# Fitting a nanobody to a CapD-like domain

A tyrosine in one of the target's loops sits at the heart of this site, touched by all three of the nanobody's binding loops (CDRs). The target is a bacterial polysaccharide biosynthesis protein with a CapD-like domain. Every structure and outcome here is computed, not measured.

Target sequence: MLNNRNILITGGTGSFGKKFTEFILKKYSPERIIIFSRDEYKQSEMAKVFSPSEYPVRYFLGDIRDKDRLYRAFEGIDYVVHAAALKQVPALEYNL

Starting nanobody: EVQLVESGGGLVQAGGSLRLSCVASGITIENSWMAWYRQPPGNERDWVATIGGDIINYADSVKGRFTVSRDNAKNTLYLQMNSLEPEDTATYYCWDHFNRIWGQGTLVTVSS

Predicted starting complex, target first:
């Protein structure tokens, strides 16, 4: 269950990431959804739909190859979704 | 200074209805991510309903029976509870996610 959970979505500004974000918000009451991606323009466009002022969605600029950045992004995360690596349903992964 | 105050709880027979209110002061709830939770006696606090952005969402156990809404002019969140069952007996809490504040709760008792 994703209620009251912190969820990080890598590559979350793509079509699957946006759809999965919408699905979570319509199905659950998450603590926070963090969109982790490197494309600032795509994040700004997504933020027009899922504004941090109206939704528990936050945007974190970073590259998954930057381990220090990624490690900081994982702090307090319950689930990680790797949307950039999939053409179908994103994989769900625990974070300790 | 900031607080949420629930009201409208009470004793009601099974099949009955109640409307709970959550009045906010010191904050504006118009665009906030707001939720109702309930805590049955001796149990953990369970999520009931959420309203925020374009989203209105309900726990499966209350879908079709409960309706959340808000009145921005009164800075008030509502929970309309219909077809109440004894299993709905709980203290009901209002939650403002962005301001991280709980209300004090209002007790709902549903008798058979």
């Amino acid at each position: 269950m994703l209620n009251n959970r912190n969820i990080l979505i890598t590559g979350g500004t793509g079509s699957f990431g946006k759809k999965f974000t919408e699905f979570i918000l319509k199905k659950y009451s998450p603590e926070r959804i963090i969109i982790f991606s490197r494309d600032e323009y795509k994040q700004s466009e997504m933020a027009k739909v899922f504004s941090p002022s109206e939704y528990p969605v936050r945007y974190f600029l970073g590259d998954i190859r930057d381990k220090d950045r990624l490690y900081r992004a994982f702090e307090g995360i319950d689930y990680v979704v790797h949307a950039a690596a999939l053409k179908q349903v994103p994989a769900l992964e625990y974070n300790l | 200074e900031v607080q949420l105050v629930e009201s409208g709880g009470g004793l009601v027979q099974a099949g009955g209805s109640l409307r709970l209110s959550c009045v906010a002061s010191g904050i504006t709830i118009e665009n906030s991510w707001m939720a109702w939770y309930r805590q049955p006696p001796g149990n953990e606090r369970d999520w009931v309903a959420t309203i925020g952005g374009d989203i209105i969402n309900y726990a499966d156990s209350v879908k079709g029976r409960f309706t959340v809404s808000r009145d921005n002019a009164k800075n008030t969140l509502y929970l309309q509870m219909n077809s109440l069952e004894p299993e709905d007996t709980a203290t009901y809490y209002c939650w403002d996610h962005f301001n991280r504040i709980w209300g004090q709760g209002t007790l709902v008792t549903v008798s058979s």

Numbering is sequential along each chain, not by an antibody scheme, and that target tyrosine is Tyr55. Each step modifies the current lead, the best design so far, which at first is the starting nanobody.

## 1. p.Ile55Tyr

Binder Ile55, in CDR2, rests against target Leu25, Lys26 and Tyr55. Does a tyrosine here favour or disfavour binding?

It disfavours predicted binding. The variant cannot be placed reliably on the target, so no contacts explain why.

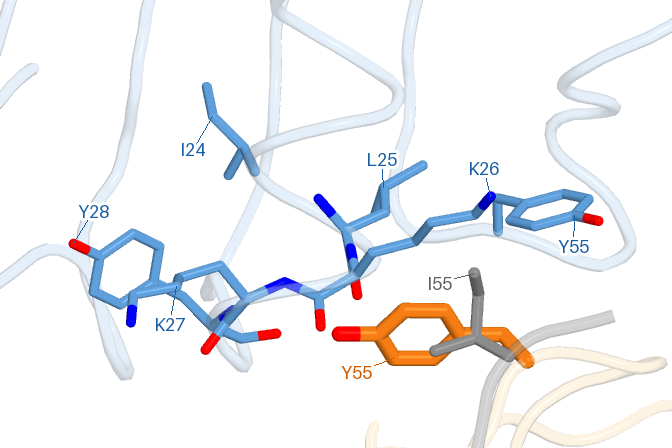
p.Ile55Tyr overlaid on the lead's pose, with the old side chain gray, the new one orange, and target residues including Leu25, Lys26 and Tyr55 blue. These views use one predicted model apiece and draw its polar contacts as dashes; the text follows the consensus of the predictions, so the two can differ.

## 2. p.Asn31Ser, p.Ile55Arg and p.Phe98Trp

Alongside Ile55, we change binder Asn31 (CDR1), which grazes target Ser53 and Glu54, and binder Phe98 (CDR3), which lies against target Ser53, Glu54 and Tyr55. Would the trio help or hurt?

Hurt, the prediction says. No dependable pose emerges, and no single substitution can be blamed.

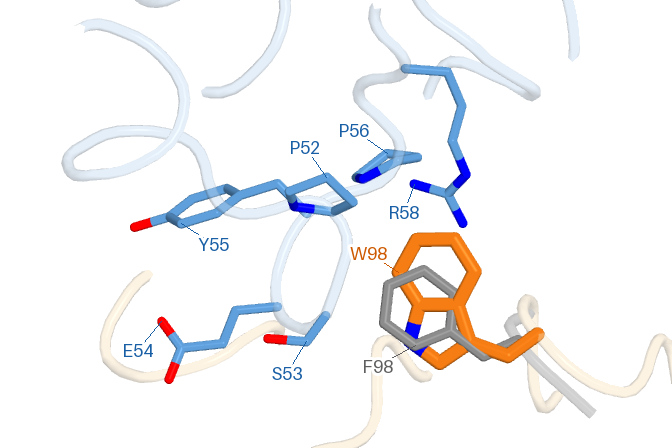
p.Phe98Trp overlaid on the lead's pose, near target Ser53, Glu54 and Tyr55.

## 3. p.Asn57Val

Binder Asn57, in CDR2, hydrogen-bonds to the backbone of target Lys26, Lys27 and Tyr28. Is valine an improvement or a liability?

On its own, a predicted liability. Its contacts are uncertain, but valine's side chain cannot form hydrogen bonds, and perhaps nothing in this design compensates.

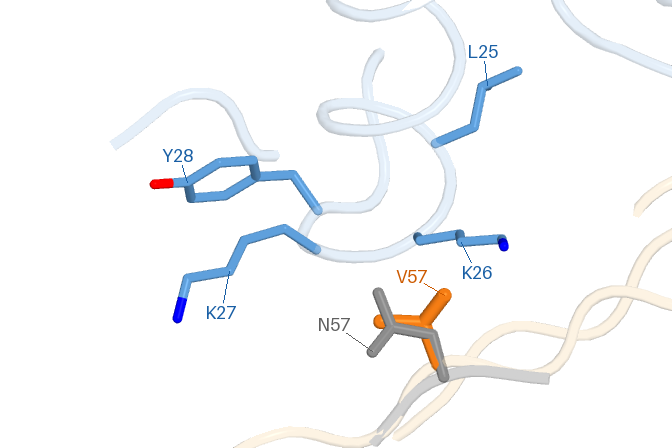
p.Asn57Val overlaid on the lead's pose, near target Lys26, Lys27 and Tyr28.

## 4. p.Gly53Glu

Binder Gly53, in CDR2, only brushes target Glu54 and Tyr55. Does glutamate favour or disfavour binding?

It is computed to disfavour it. The pose is unresolved, though repulsion from target Glu54 is a plausible cause.

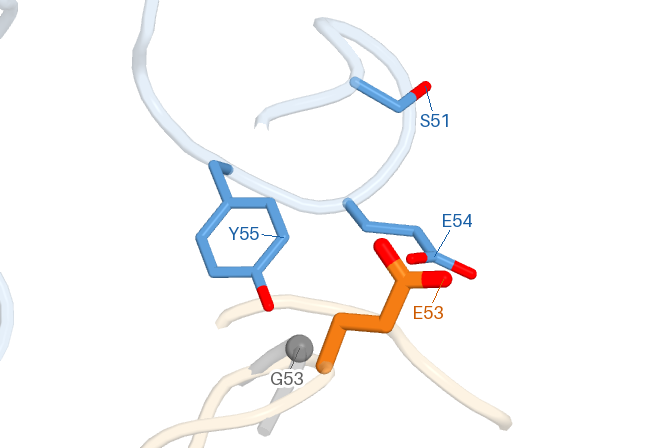
p.Gly53Glu overlaid on the lead's pose, near target Glu54 and Tyr55.

## 5. p.Gly53Pro

Would proline help or hurt in place of that same lightly touching glycine?

It is predicted to hurt. There are no trustworthy contacts to read, but proline restricts the backbone and may distort CDR2.

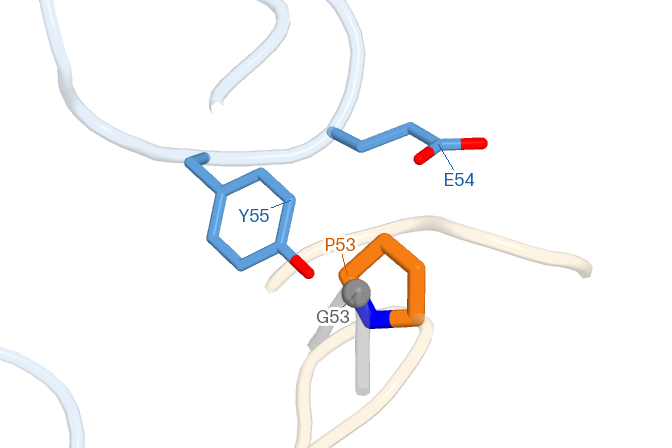
p.Gly53Pro overlaid on the lead's pose, beside target Glu54 and Tyr55.

## 6. p.Gly53Ile, p.Asn57Asp and p.Phe98Lys

Now the glycine changes together with binder Asn57, bonded to the target backbone, and binder Phe98, next to target Tyr55. Improvement or liability?

A liability, as modelled, with no clear placement. Losing an amide donor or an aromatic ring could matter, but the effects are inseparable.

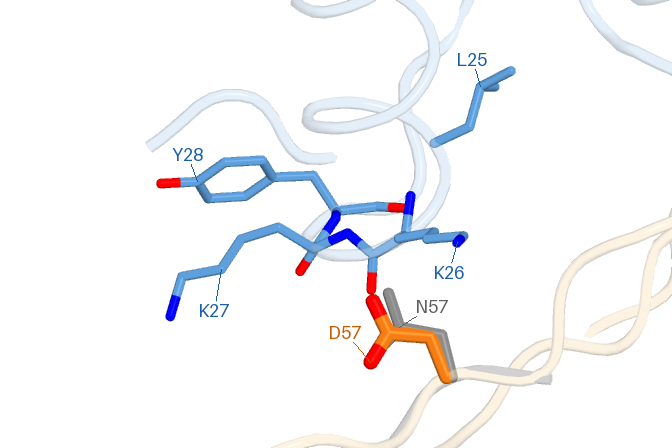
p.Asn57Asp overlaid on the lead's pose, near target Lys26, Lys27 and Tyr28.

## 7. p.Gly52Lys

Binder Gly52, also in CDR2, skims target Glu54 and Tyr55. Does lysine favour or disfavour binding?

The prediction disfavours it. Its position is uncertain; a long side chain may not fit here, despite the nearby opposite charge.

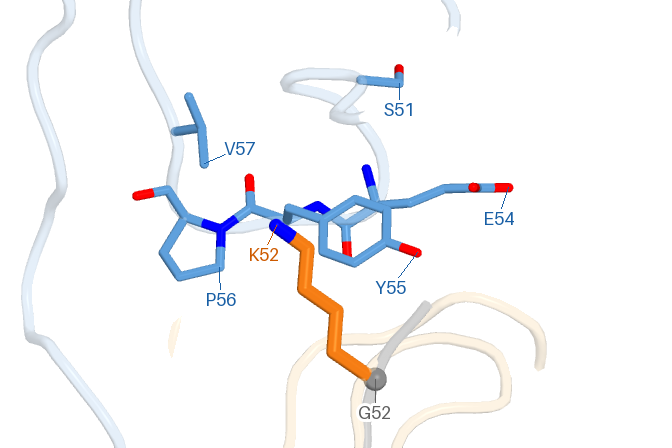
p.Gly52Lys overlaid on the lead's pose, near target Glu54, Tyr55 and Pro56.

## 8. p.Thr50Val

Binder Thr50, in CDR2, hydrogen-bonds to target Ser29. Would valine help or hurt?

Hurt, by the computation, which yields no firm pose. Valine keeps threonine's shape but lacks its hydroxyl, suggesting that the hydrogen bond matters.

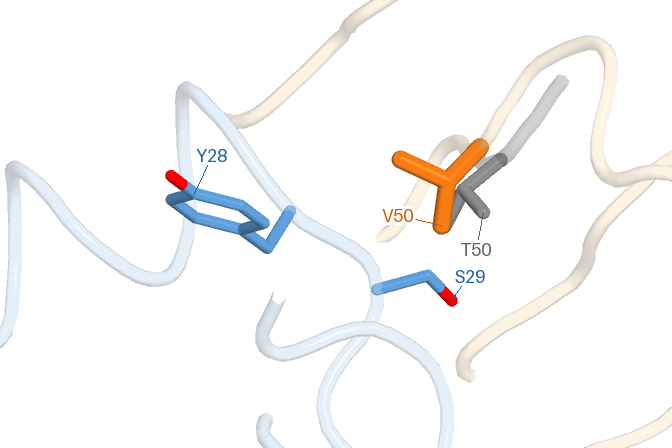
p.Thr50Val with target Tyr28 and Ser29.

## 9. p.His97Tyr

Binder His97, in CDR3, leans on target Glu31 and hydrogen-bonds to its backbone. Does tyrosine improve binding, or is it a liability?

It is an expected liability. The new contacts are unknown, but the larger ring may be unable to reproduce that bond.

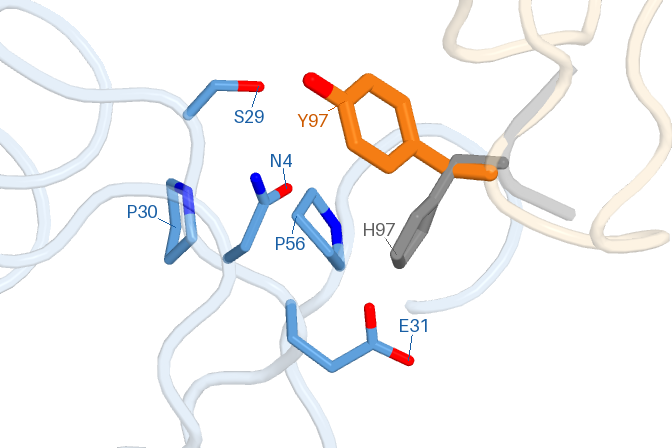
p.His97Tyr overlaid on the lead's pose, near target Pro30, Glu31 and Pro56.

## 10. p.Asn31Phe

Binder Asn31 scarcely reaches target Ser53 and Glu54. Does phenylalanine favour or disfavour binding?

It disfavours modelled binding, leaving the pose in doubt. A hydrophobic ring probably suits these polar neighbours poorly.

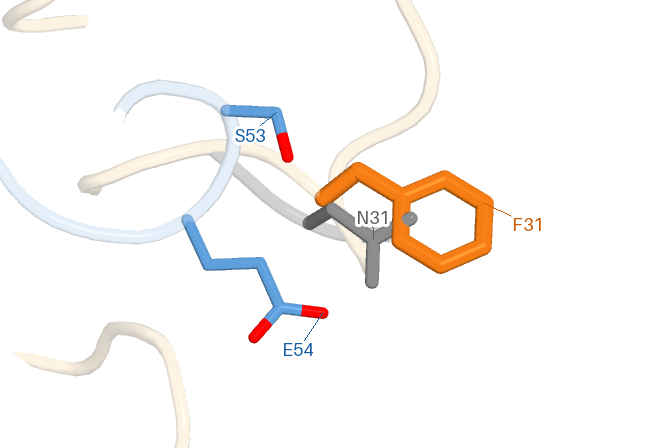
p.Asn31Phe with target Ser53 and Glu54.

## 11. p.Gly53Met, p.His97Arg and p.Phe98Glu

Binder Gly53 and Phe98 both meet target Glu54 and Tyr55, while binder His97 holds the backbone of target Glu31. Would replacing all three help or hurt?

It is expected to hurt. No reliable complex results; another acid near target Glu54 is one possible cause among several.

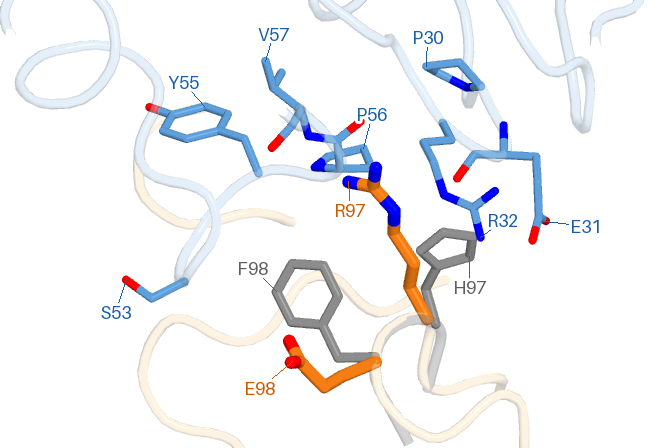
p.His97Arg and p.Phe98Glu overlaid on the lead's pose, near target Glu31, Ser53 and Tyr55.

## 12. p.Gly53Ile

Return to binder Gly53, at the fringe of target Glu54 and Tyr55. Is isoleucine alone an improvement or a liability?

A computed liability. Without a settled pose, we can only infer that a branched, nonpolar side chain suits this loop position poorly.

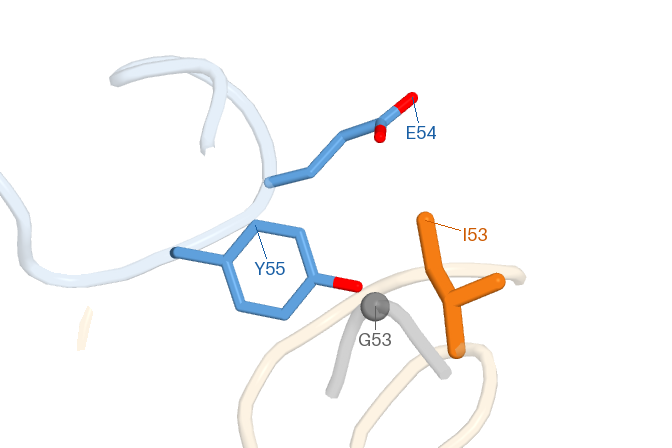
p.Gly53Ile with target Glu54 and Tyr55.

## 13. p.Trp33His, p.Gly52Met and p.Asn57Asp

Binder Trp33, in CDR1, covers target Leu25, Tyr55 and Pro56. Does changing it, along with the binder's lightly touching Gly52 and hydrogen-bonding Asn57, favour or disfavour binding?

The set is predicted to disfavour it, and cannot be placed with confidence. Histidine may cover that hydrophobic patch less well, although its effect is not isolated.

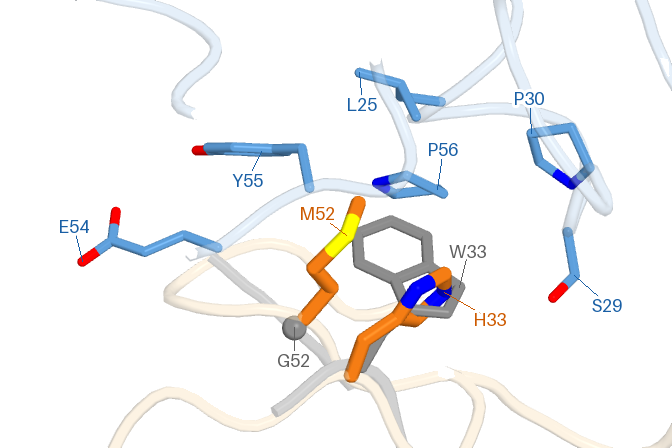
p.Trp33His and p.Gly52Met overlaid on the lead's pose, near target Leu25, Tyr55 and Pro56.

## 14. p.Asp54Lys

Binder Asp54, in CDR2, hydrogen-bonds through its backbone to target Tyr55. Would reversing its charge help or hurt?

Help, the prediction says, and this variant replaces the starting design as the current lead. Binder Lys54 keeps the same backbone bond, so its contacts do not explain the gain. A positive charge may simply sit better in the neighbourhood of target Glu54.

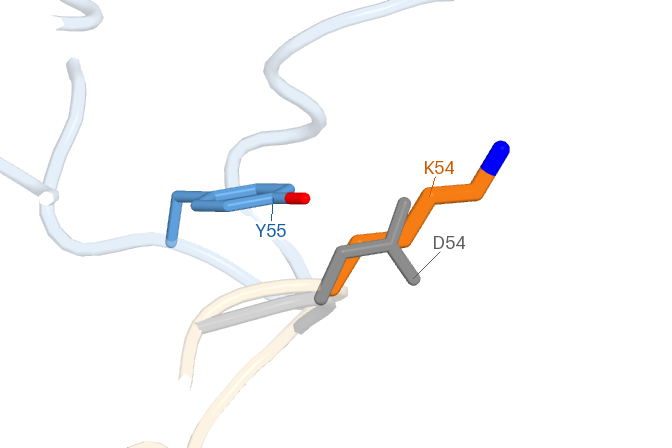
p.Asp54Lys with target Tyr55.

## 15. p.Ile55Thr

In the current lead, binder Ile55 still nestles against target Leu25, Lys26 and Tyr55. Does threonine improve binding, or is it a liability?

It is a large predicted liability, and the lead stands. The pose is unreliable, but a small polar residue probably gives up much of that hydrophobic contact.

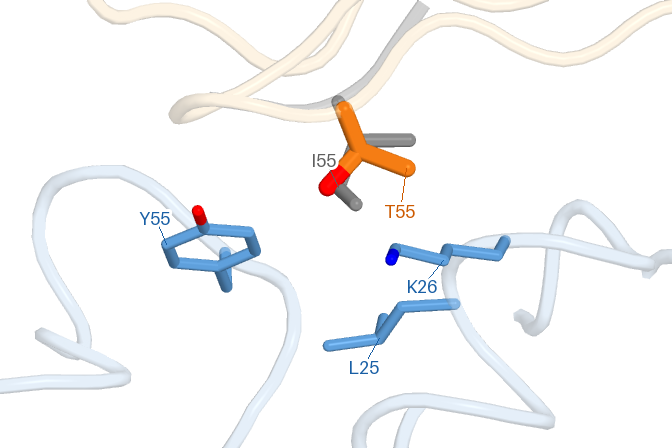
p.Ile55Thr with target Leu25, Lys26 and Tyr55.

## 16. p.Gly53Lys, p.Ile55Tyr and p.Asn57Val

Binder Gly53 now shares a backbone-to-backbone hydrogen bond with target Glu54. Binder Ile55 occupies the patch at target Leu25, and binder Asn57 bonds to the backbone of target Lys26 through Tyr28. Do these substitutions favour or disfavour binding?

They favour predicted binding, and all three join p.Asp54Lys in the current lead. Binder Lys53 forms a salt bridge with target Glu54. Binder Tyr55 keeps isoleucine's partners and adds a hydrogen bond to Glu22 in the target's helix, while binder Val57 lies against target Lys27 and Tyr28. Elsewhere, binder Thr50 settles against target Ser29, and binder Lys54 loses its backbone bond.

Recall that p.Ile55Tyr and p.Asn57Val each fare worse alone in the starting design. Their effects may depend on each other or on the new lysines, so the credit belongs to the combination.

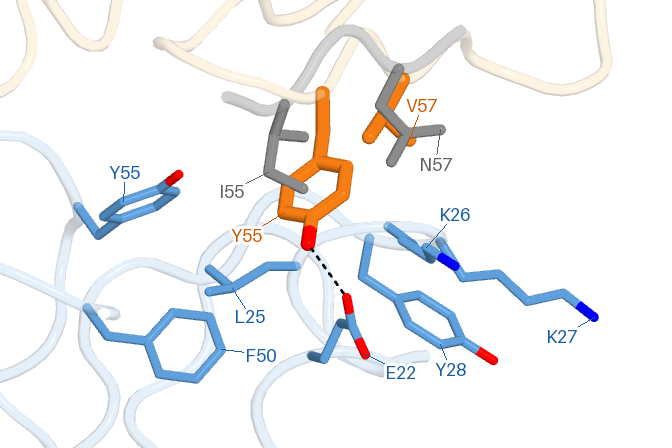
p.Ile55Tyr and p.Asn57Val with target Glu22, Leu25, Lys26, Lys27, Tyr28 and Tyr55.

## 17. p.Ser32Arg

Binder Ser32, in CDR1, has no consistent contact with the target. Would arginine help or hurt?

It is predicted to help, and is kept. Binder Arg32 only grazes target Ser53 and Glu54, but other contacts shift. Binder Asn31 now rests on target Glu54, binder His97 moves its packing from target Glu31 to Pro56, and binder Phe98 trades target Glu54 and Tyr55 for Pro52. The gain may come from this resettling or from longer-range attraction to target Glu54.

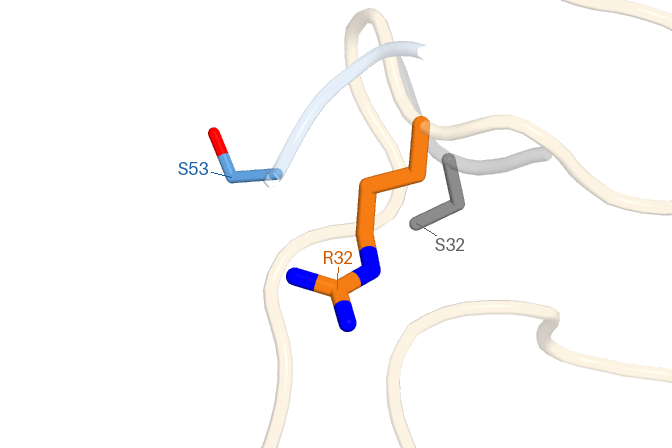
p.Ser32Arg with target Ser53.

## What does this target want?

The best design carries p.Ser32Arg, p.Gly53Lys, p.Asp54Lys, p.Ile55Tyr and p.Asn57Val. It is predicted to be far better than the start, with a confidently modelled interface.

Final nanobody: EVQLVESGGGLVQAGGSLRLSCVASGITIENRWMAWYRQPPGNERDWVATIGKKYIVYADSVKGRFTVSRDNAKNTLYLQMNSLEPEDTATYYCWDHFNRIWGQGTLVTVSS

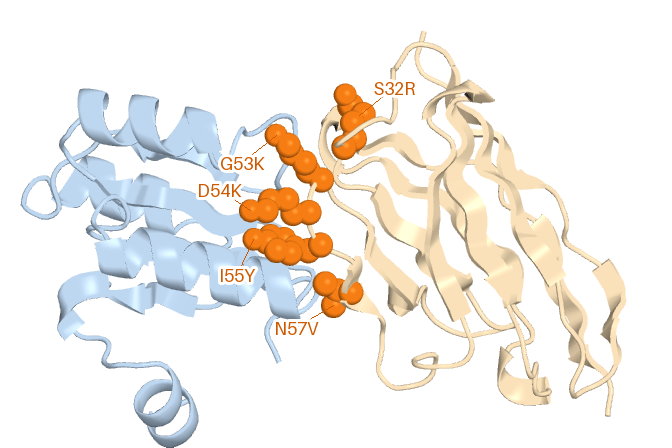
The whole final complex, with the target pale blue, the binder pale orange and the side chains that differ from the start as orange spheres.

The predictions favour substantial hydrophobic cover over target Leu25 and Tyr55, supplied by binder Trp33 and Tyr55. The binder's tyrosine also reaches target Glu22, but it and binder Val57 are supported only as a set with the CDR2 lysines. In CDR3, Phe98 lays its ring on target Pro52 and Ser53.

Polar anchors surround this core. Binder Thr50 hydrogen-bonds to target Ser29, and the binder's framework Tyr37 to target Asn4, with binder Trp47 against target Asn3 and Ser29. Target Glu31 takes a backbone hydrogen bond from binder His97 and a salt bridge from binder Arg100, although that arginine also lies near the like charges of target Arg32 and Arg58.

The favoured design also puts positive charge near the target's Glu54 loop, at binder positions 32, 53 and 54. Placement matters, since lysine at binder position 52 is disfavoured. Elsewhere on the binder, the predictions advise against glutamate, proline or isoleucine at 53, phenylalanine at 31, valine at 50, tyrosine at 97 and, strongly, threonine at 55.